Editing an antibody against a Bradyrhizobium DUF6894 protein

Our starting design is an antibody Fv, a heavy and a light variable domain, that sits across strands and a helical face of its target, a DUF6894 domain-containing protein from Bradyrhizobium. Every structure here is predicted, and every change in binding is a computer's estimate from those structures rather than a measurement.

The target sequence, possibly one domain of the protein: MAQYFFDLRSDGIFSQDKDGVELLDAEAAHDMALGALVDAARDAVMEGSTGQHFAVEVRNGTGRVLEVTAIFNSRIFSKQ

The starting design: VH: QVQLLESGAVLARPGTSVKISCKASGFVLHLSKIHWVKQRPGQGLEWIGGNIGVIGTIMYDPKFQGRVTITADTSTSTVFMELSSLRSEDTAVYYCARGLALSFDYWGQGTLVTVSS VL: DIQMTQSPSSLSASVGDRVTITCKASQDISNKLSWYQQKPEKAPKSLIYYASNLQDGVPSRFSGSGSGTDYTLTISSLQPEDFATYYCLQLRSLPYTFGGGTKVEIK

This is the structural model for those sequences.
Amino acid sequence: MAQYFFDLRSDGIFSQDKDGVELLDAEAAHDMALGALVDAARDAVMEGSTGQHFAVEVRNGTGRVLEVTAIFNSRIFSKQ
Amino acid sequence: QVQLLESGAVLARPGTSVKISCKASGFVLHLSKIHWVKQRPGQGLEWIGGNIGVIGTIMYDPKFQGRVTITADTSTSTVFMELSSLRSEDTAVYYCARGLALSFDYWGQGTLVTVSS
Amino acid sequence: DIQMTQSPSSLSASVGDRVTITCKASQDISNKLSWYQQKPEKAPKSLIYYASNLQDGVPSRFSGSGSGTDYTLTISSLQPEDFATYYCLQLRSLPYTFGGGTKVEIK
Repeated sequence: MAQYFFDLRSDGIFSQDKDGVELLDAEAAHDMALGALVDAARDAVMEGSTGQHFAVEVRNGTGRVLEVTAIFNSRIFSKQ
Repeated sequence: QVQLLESGAVLARPGTSVKISCKASGFVLHLSKIHWVKQRPGQGLEWIGGNIGVIGTIMYDPKFQGRVTITADTSTSTVFMELSSLRSEDTAVYYCARGLALSFDYWGQGTLVTVSS
Repeated sequence: DIQMTQSPSSLSASVGDRVTITCKASQDISNKLSWYQQKPEKAPKSLIYYASNLQDGVPSRFSGSGSGTDYTLTISSLQPEDFATYYCLQLRSLPYTFGGGTKVEIK
């Protein structure tokens, strides 16, 4: 068990995790970070985003452990 | 596995306060949206409040504004809802639910609050 | 506030029937509507999000449709386990508001 902190960065927004959460190991933290990343992207799309960059950086008490990132973009090809 | 576990049933007197907990597991609470929903006996569902944006802005239905406070302890993965100045019409089941993709996709089991006169 | 008018308030149907439940919003909600099933003494269960997207693990006999102010939940072939109360929820604007519910009874 160790304490992990999940920071979010997205297009100029930064949300630092100041409290953290206890997880079994870095593999558990990696799985949860990927899930959070996908969830954040899905929320953005449902709220109308057509492209966005997300990063979840996982830290422990001494430093960075891992980072997961996603980028999506879209373009509608229609003429009037 | 996503799970929301609420605290046990409460019997309260009018005019007092109650604080309900909702412990989250299987997802990162810091990056998540939690909402609270009221259901009176034999009645429908009513949204109370919750965090709306990615950074956790808490918003309330005006009907509850001033009597409800939603807080979180992300280190224990727990969200709290405190309802003050209890009245008989506050007798209800209170659910916590996770907001994702314009839905409440997972729900707690509900906490019965009984306000006896 | 956006009012959600759900109809009918109750209905009785036989196993195998097609059941249709409607929600009408007092203004455009741009498909920001979800559907829930609630069995007695249980928490609600999410069925449909964004008007027509089926939640994971929900049987394909459930479907959602509609746009603007008018939305529909359809159960294509009613099963015994489908007796429950169904609610819609708009997530277009605060405060979020539920429909009044539709109780489905199986004959």

Numbering runs sequentially along each chain, and residues marked heavy or light belong to the antibody. Heavy CDR-H1 lies against the target's strands, with heavy V28 on F6 and nearby helical M32, heavy H30 at S15, and heavy L31 on L8. CDR-H3 follows the helical face from D39 to M46, where light Y49 and Y50 join it. Salt bridges link heavy R98, heavy K33 and light K32 to the target's D39, D43 and E47, respectively.

We begin with H to V at heavy position 30, in CDR-H1, and R to E at heavy position 98, in CDR-H3, a pair computed to be strongly unfavorable. The histidine hydrogen-bonds to the target's S15, which a valine side chain cannot do, and glutamate would put a negative charge where arginine pairs with D39. Both are plausible costs, but the variant has no reliably predicted pose, so its contacts are unknown.

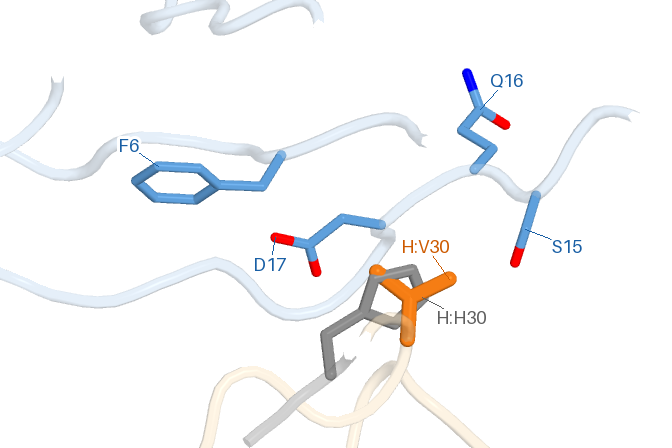
H to V at heavy position 30 near target F6, S15, Q16 and D17, with the old side chain gray, the new one orange and the target's residues blue. In every panel, a dashed line is a polar contact in that particular model; some don't hold up in repeat predictions, and the text doesn't count them.

Next, V to L at heavy position 28 is computed to be favorable. Both side chains rest on the target's F6 and M32, and the longer leucine probably fills this hydrophobic spot better. Nearby, heavy H30 gains packing on S15 and a hydrogen bond to the D17 backbone. This becomes the best design so far.

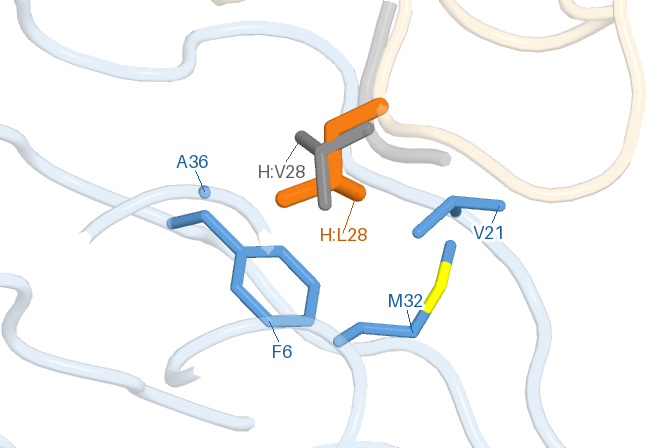
V to L at heavy position 28, with target F6, V21, M32 and A36.

L to F at heavy position 28, together with L to H at heavy position 31, is computed to be very unfavorable. Each ring reaches further, phenylalanine adding the target's A36 and histidine adding F6. But heavy H30, between them, loses its backbone hydrogen bonds to F6 and D17 and its packing on S15. The rings may crowd the loop, so we keep both leucines.

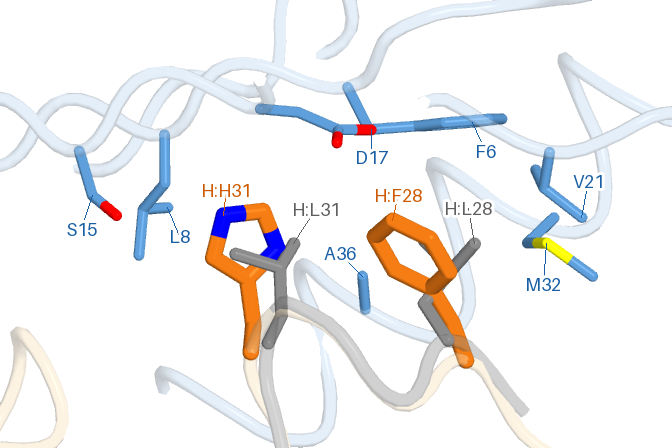
L to F at heavy position 28 and L to H at heavy position 31, with target F6, L8, S15, M32 and A36 among the residues drawn.

In CDR-H3, L to W at heavy position 102 is also computed to be strongly unfavorable. Leucine lies on the target's M46, while tryptophan spreads onto E47 as well. The salt bridge from light K32 to E47 disappears, as do two contacts at the strand end of the site, suggesting that the large ring disturbs the overall fit.

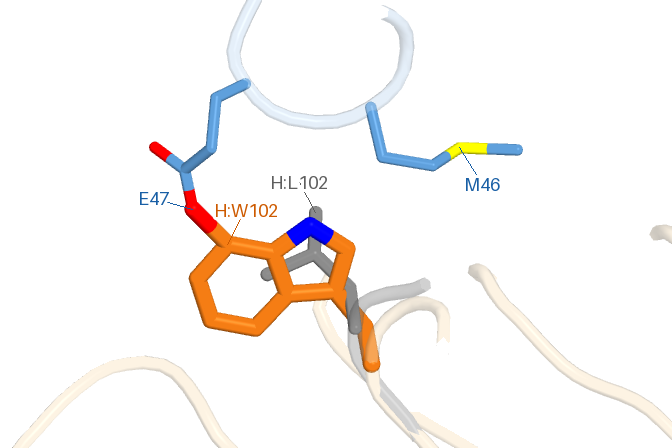
L to W at heavy position 102, with target M46 and E47.

Pairing F to S at heavy position 27 with L to M at heavy position 102 is computed to be markedly unfavorable. Serine gives up phenylalanine's glancing touch on the target's M32. Methionine still meets M46, yet light K32 again loses E47, and heavy V54 leaves L8. Either edit could be responsible, and neither is kept.

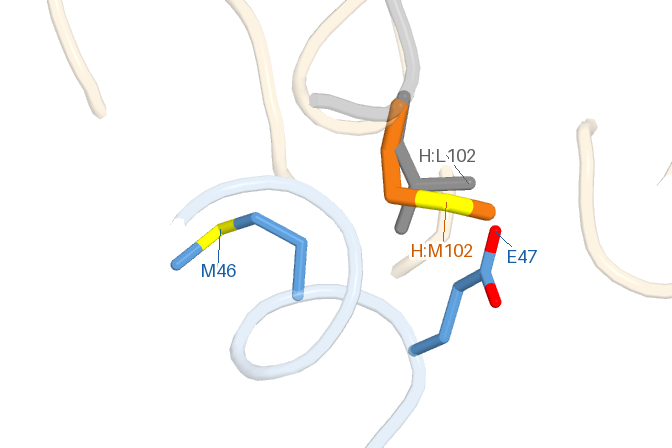
L to M at heavy position 102, with target M46 and E47.

Over in CDR-L2, Y to E at light position 50 is computed to be unfavorable. The tyrosine ring lies against the target's M46, whereas glutamate only grazes it. A charged group is probably a poor substitute for a ring beside that hydrophobic side chain.

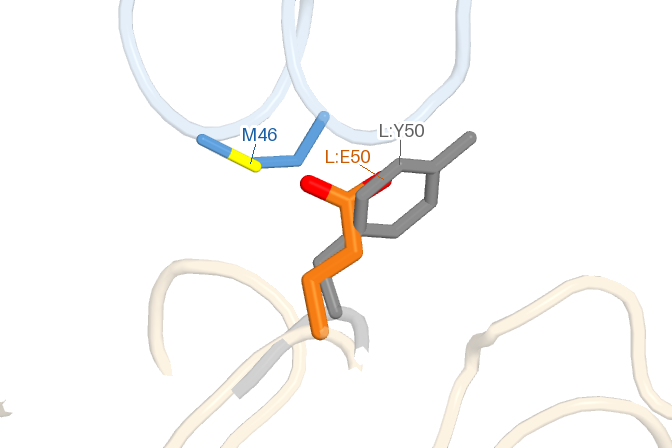
Y to E at light position 50, with target M46.

L to T at heavy position 100 is computed to be highly unfavorable. Leucine leans on the target's D39, but the shorter threonine merely brushes D43. Light Y49 also comes off M46, and light K32 off E47. Leucine's reach seems to help seat the antibody on the helical face, even though its partner is charged.

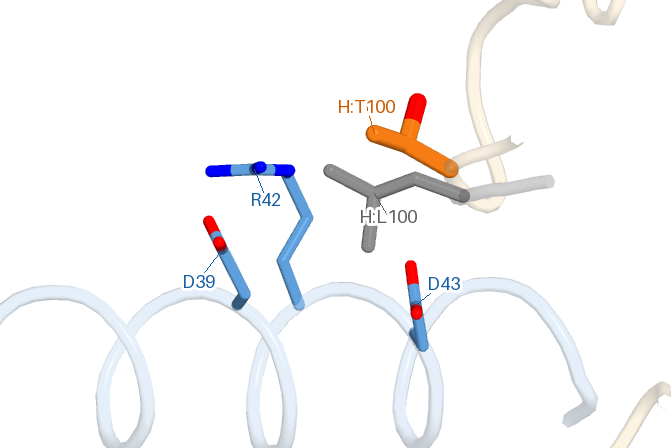
L to T at heavy position 100, with target D39, R42 and D43.

Now take I to L at heavy position 55, in CDR-H2, with N to R at light position 53, in CDR-L2, which together are computed to be favorable. Leucine keeps the target's I13 and S15 but drops F14, and arginine just reaches M46, where asparagine has no stable contact. Heavy L28 gains A36 and heavy V54 gains a backbone hydrogen bond to S15, while heavy H30 loses some contact. We cannot divide the credit, and both edits enter the best design so far.

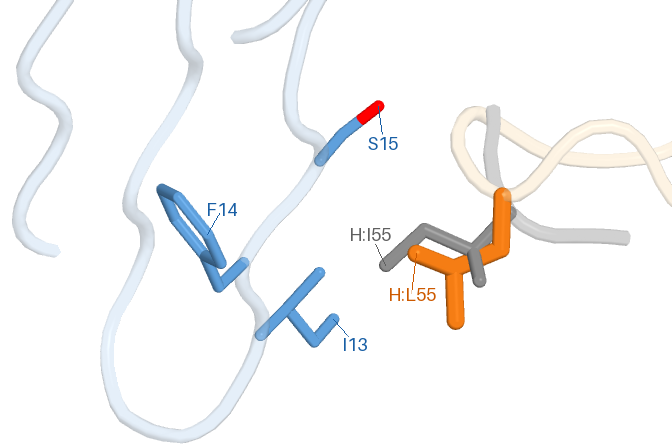
I to L at heavy position 55, with target I13, F14 and S15.

On that background, L to S at heavy position 31 is computed to be unfavorable. Serine still touches the target's L8, and heavy H30 picks up contacts, but heavy V54 loses its hold on both L8 and S15. A small polar side chain likely covers L8 less well than leucine does.

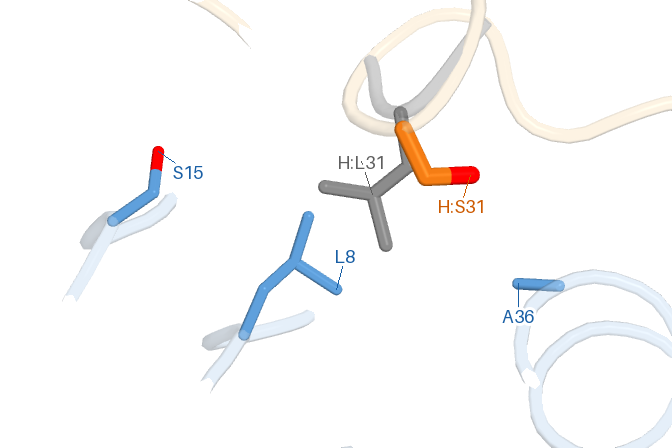
L to S at heavy position 31, with target L8, S15 and A36.

Two edits at once, L to R at heavy position 31 and L to Q at heavy position 100, are computed to be strongly unfavorable. Arginine hydrogen-bonds to the target's S15 and the F6 backbone, and glutamine to D43 and the D39 backbone. However, heavy position 31 and heavy V54 both abandon L8. Polar groups must shed water to form such bonds, so these may not repay the lost hydrophobic packing.

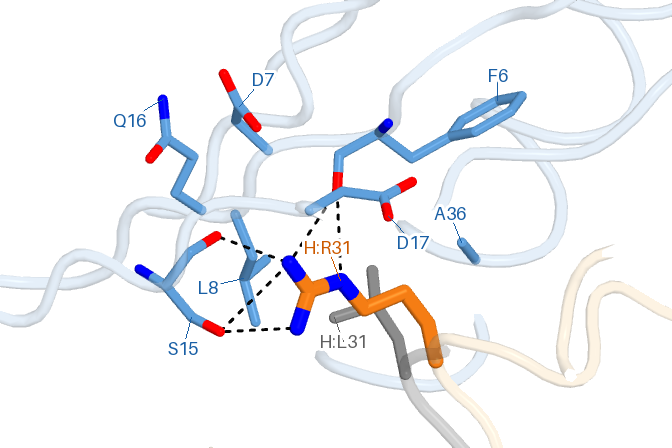
L to R at heavy position 31, with target F6, L8, S15 and A36 among the residues drawn.

L to I at heavy position 102, combined with Y to E at light position 50, is computed to be very unfavorable. Isoleucine stays on the target's M46, but glutamate loses tyrosine's contact there, and the salt bridge from heavy R98 to D39 goes too. Since the light edit already costs something alone, we cannot judge isoleucine by itself.

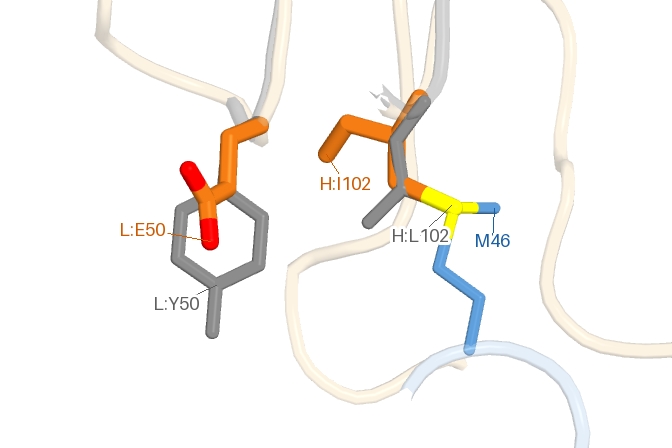
L to I at heavy position 102 and Y to E at light position 50 beside target M46, with the old binder laid onto the new pose.

By itself, L to H at heavy position 31 is computed to be unfavorable. Histidine keeps the target's L8 and bonds to the F6 backbone, but heavy H30 loses its own bond to that backbone, and heavy V54 its bond to S15. The new hydrogen bond looks like a trade, made at the price of a hydrophobic side chain.

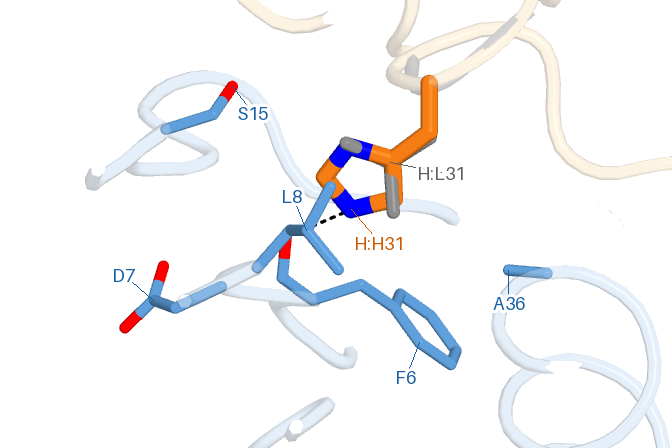
L to H at heavy position 31, with target F6, D7, L8, S15 and A36.

I to D at heavy position 52, in CDR-H2, and G to L at heavy position 99, in CDR-H3, are jointly computed to be favorable. Neither position holds a lasting target contact before or after. Elsewhere, heavy H30 regains packing on S15 and heavy S75 forms a backbone hydrogen bond to D19, while heavy L28 leaves A36 and heavy L55 leaves S15. The contacts offer no clear explanation, though the loops may settle differently. Both edits join the best design so far.

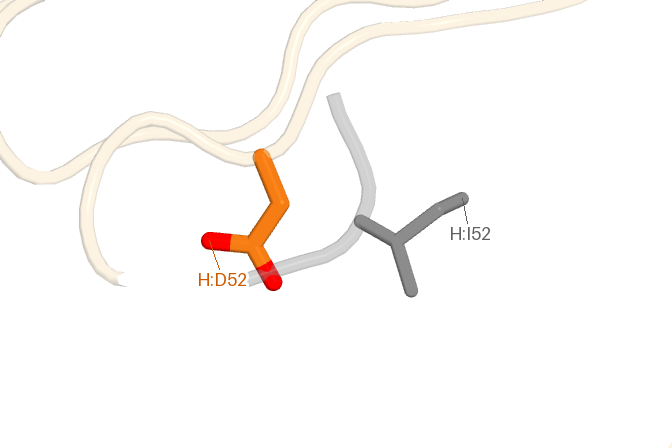
I to D at heavy position 52, with no target residue close enough to be drawn.

Next door, G to R at heavy position 53 is computed to be unfavorable. Glycine skims the target's S15, while arginine finds no steady partner. Heavy H30 slips off S15 and heavy V54 off L8, perhaps because the loop needs glycine's small size or flexibility.

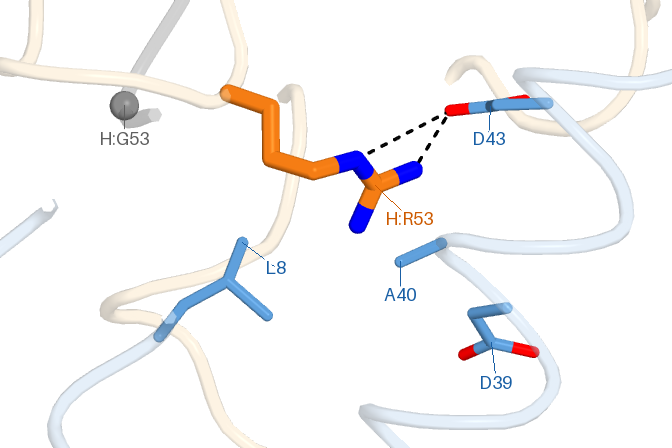
G to R at heavy position 53, with target L8, D39, A40 and D43.

Back in CDR-H1, F to W at heavy position 27 plus H to Y at heavy position 30 is computed to be sharply unfavorable. Tryptophan, like phenylalanine, hardly meets the target's M32. Histidine bonds to the backbones of F6, S15 and D17, and tyrosine trades these for the S15 side chain and the Q16 backbone. That rearrangement is a plausible cost, though tryptophan may contribute.

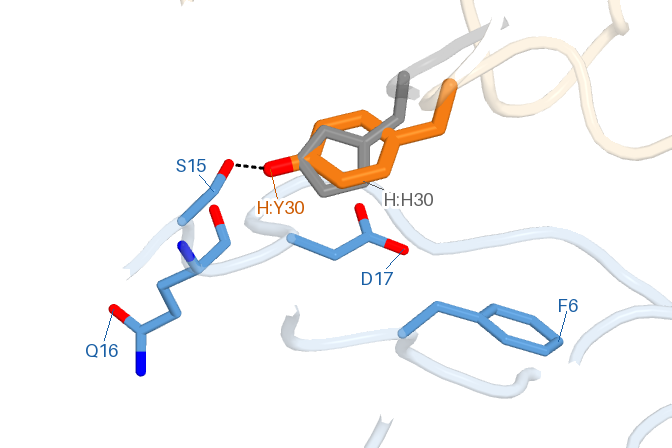
H to Y at heavy position 30, with target F6, S15, Q16 and D17.

L to Y at heavy position 28, with R to Y at heavy position 98, is computed to be strongly unfavorable. The first tyrosine keeps the target's F6 and M32, adds V21 and hydrogen-bonds to D17. The second hydrogen-bonds to D39, which arginine by now only brushes. Heavy S75 loses its bond to D19, but these mostly richer contacts do not explain the drop.

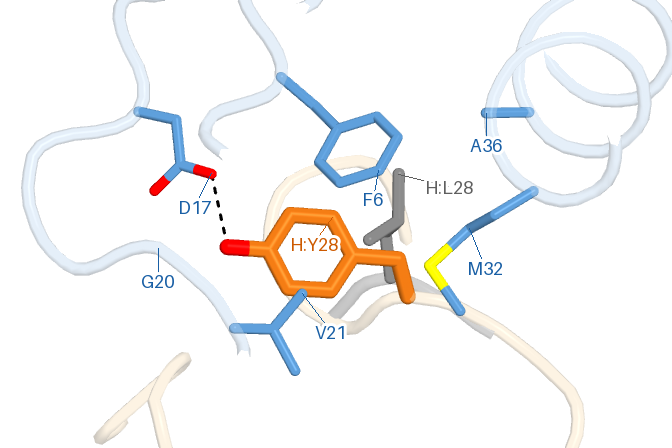
L to Y at heavy position 28, with target F6, D17, G20, V21, M32 and A36.

The best design overall therefore carries V to L at heavy position 28, I to D at heavy position 52, I to L at heavy position 55, G to L at heavy position 99 and N to R at light position 53. Its interface is confidently predicted, and its computed binding is far more favorable than the start's.

The final design: VH: QVQLLESGAVLARPGTSVKISCKASGFLLHLSKIHWVKQRPGQGLEWIGGNDGVLGTIMYDPKFQGRVTITADTSTSTVFMELSSLRSEDTAVYYCARLLALSFDYWGQGTLVTVSS VL: DIQMTQSPSSLSASVGDRVTITCKASQDISNKLSWYQQKPEKAPKSLIYYASRLQDGVPSRFSGSGSGTDYTLTISSLQPEDFATYYCLQLRSLPYTFGGGTKVEIK

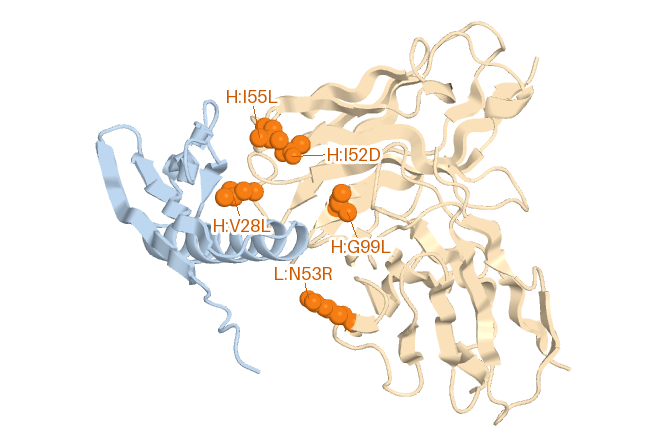
The whole final complex, with the target pale blue, the binder pale orange and the side chains that differ from the start as orange spheres.

So what does this target want? On the strand side, the predictions favor medium-sized hydrophobic side chains, with heavy L28 on the target's F6 and M32, and heavy L31 and V54 on L8. They favor keeping heavy H30 to hydrogen-bond with the target's backbone, and glycine at heavy position 53. On the helical face, they favor heavy L100 against D39, and heavy L102 and light Y50 on M46. Salt bridges from heavy K33 to D43 and light K32 to E47 complete the modelled interface, although neither lysine is edited here.

The predictions argue against polar replacements at heavy positions 31 and 100, a negative charge at light position 50, and tryptophan at heavy position 102. Rings at heavy position 28 also fare poorly, though only in paired edits. Above all, they favor side chains that fit without displacing their neighbors, since extra contacts at one position often come with losses elsewhere.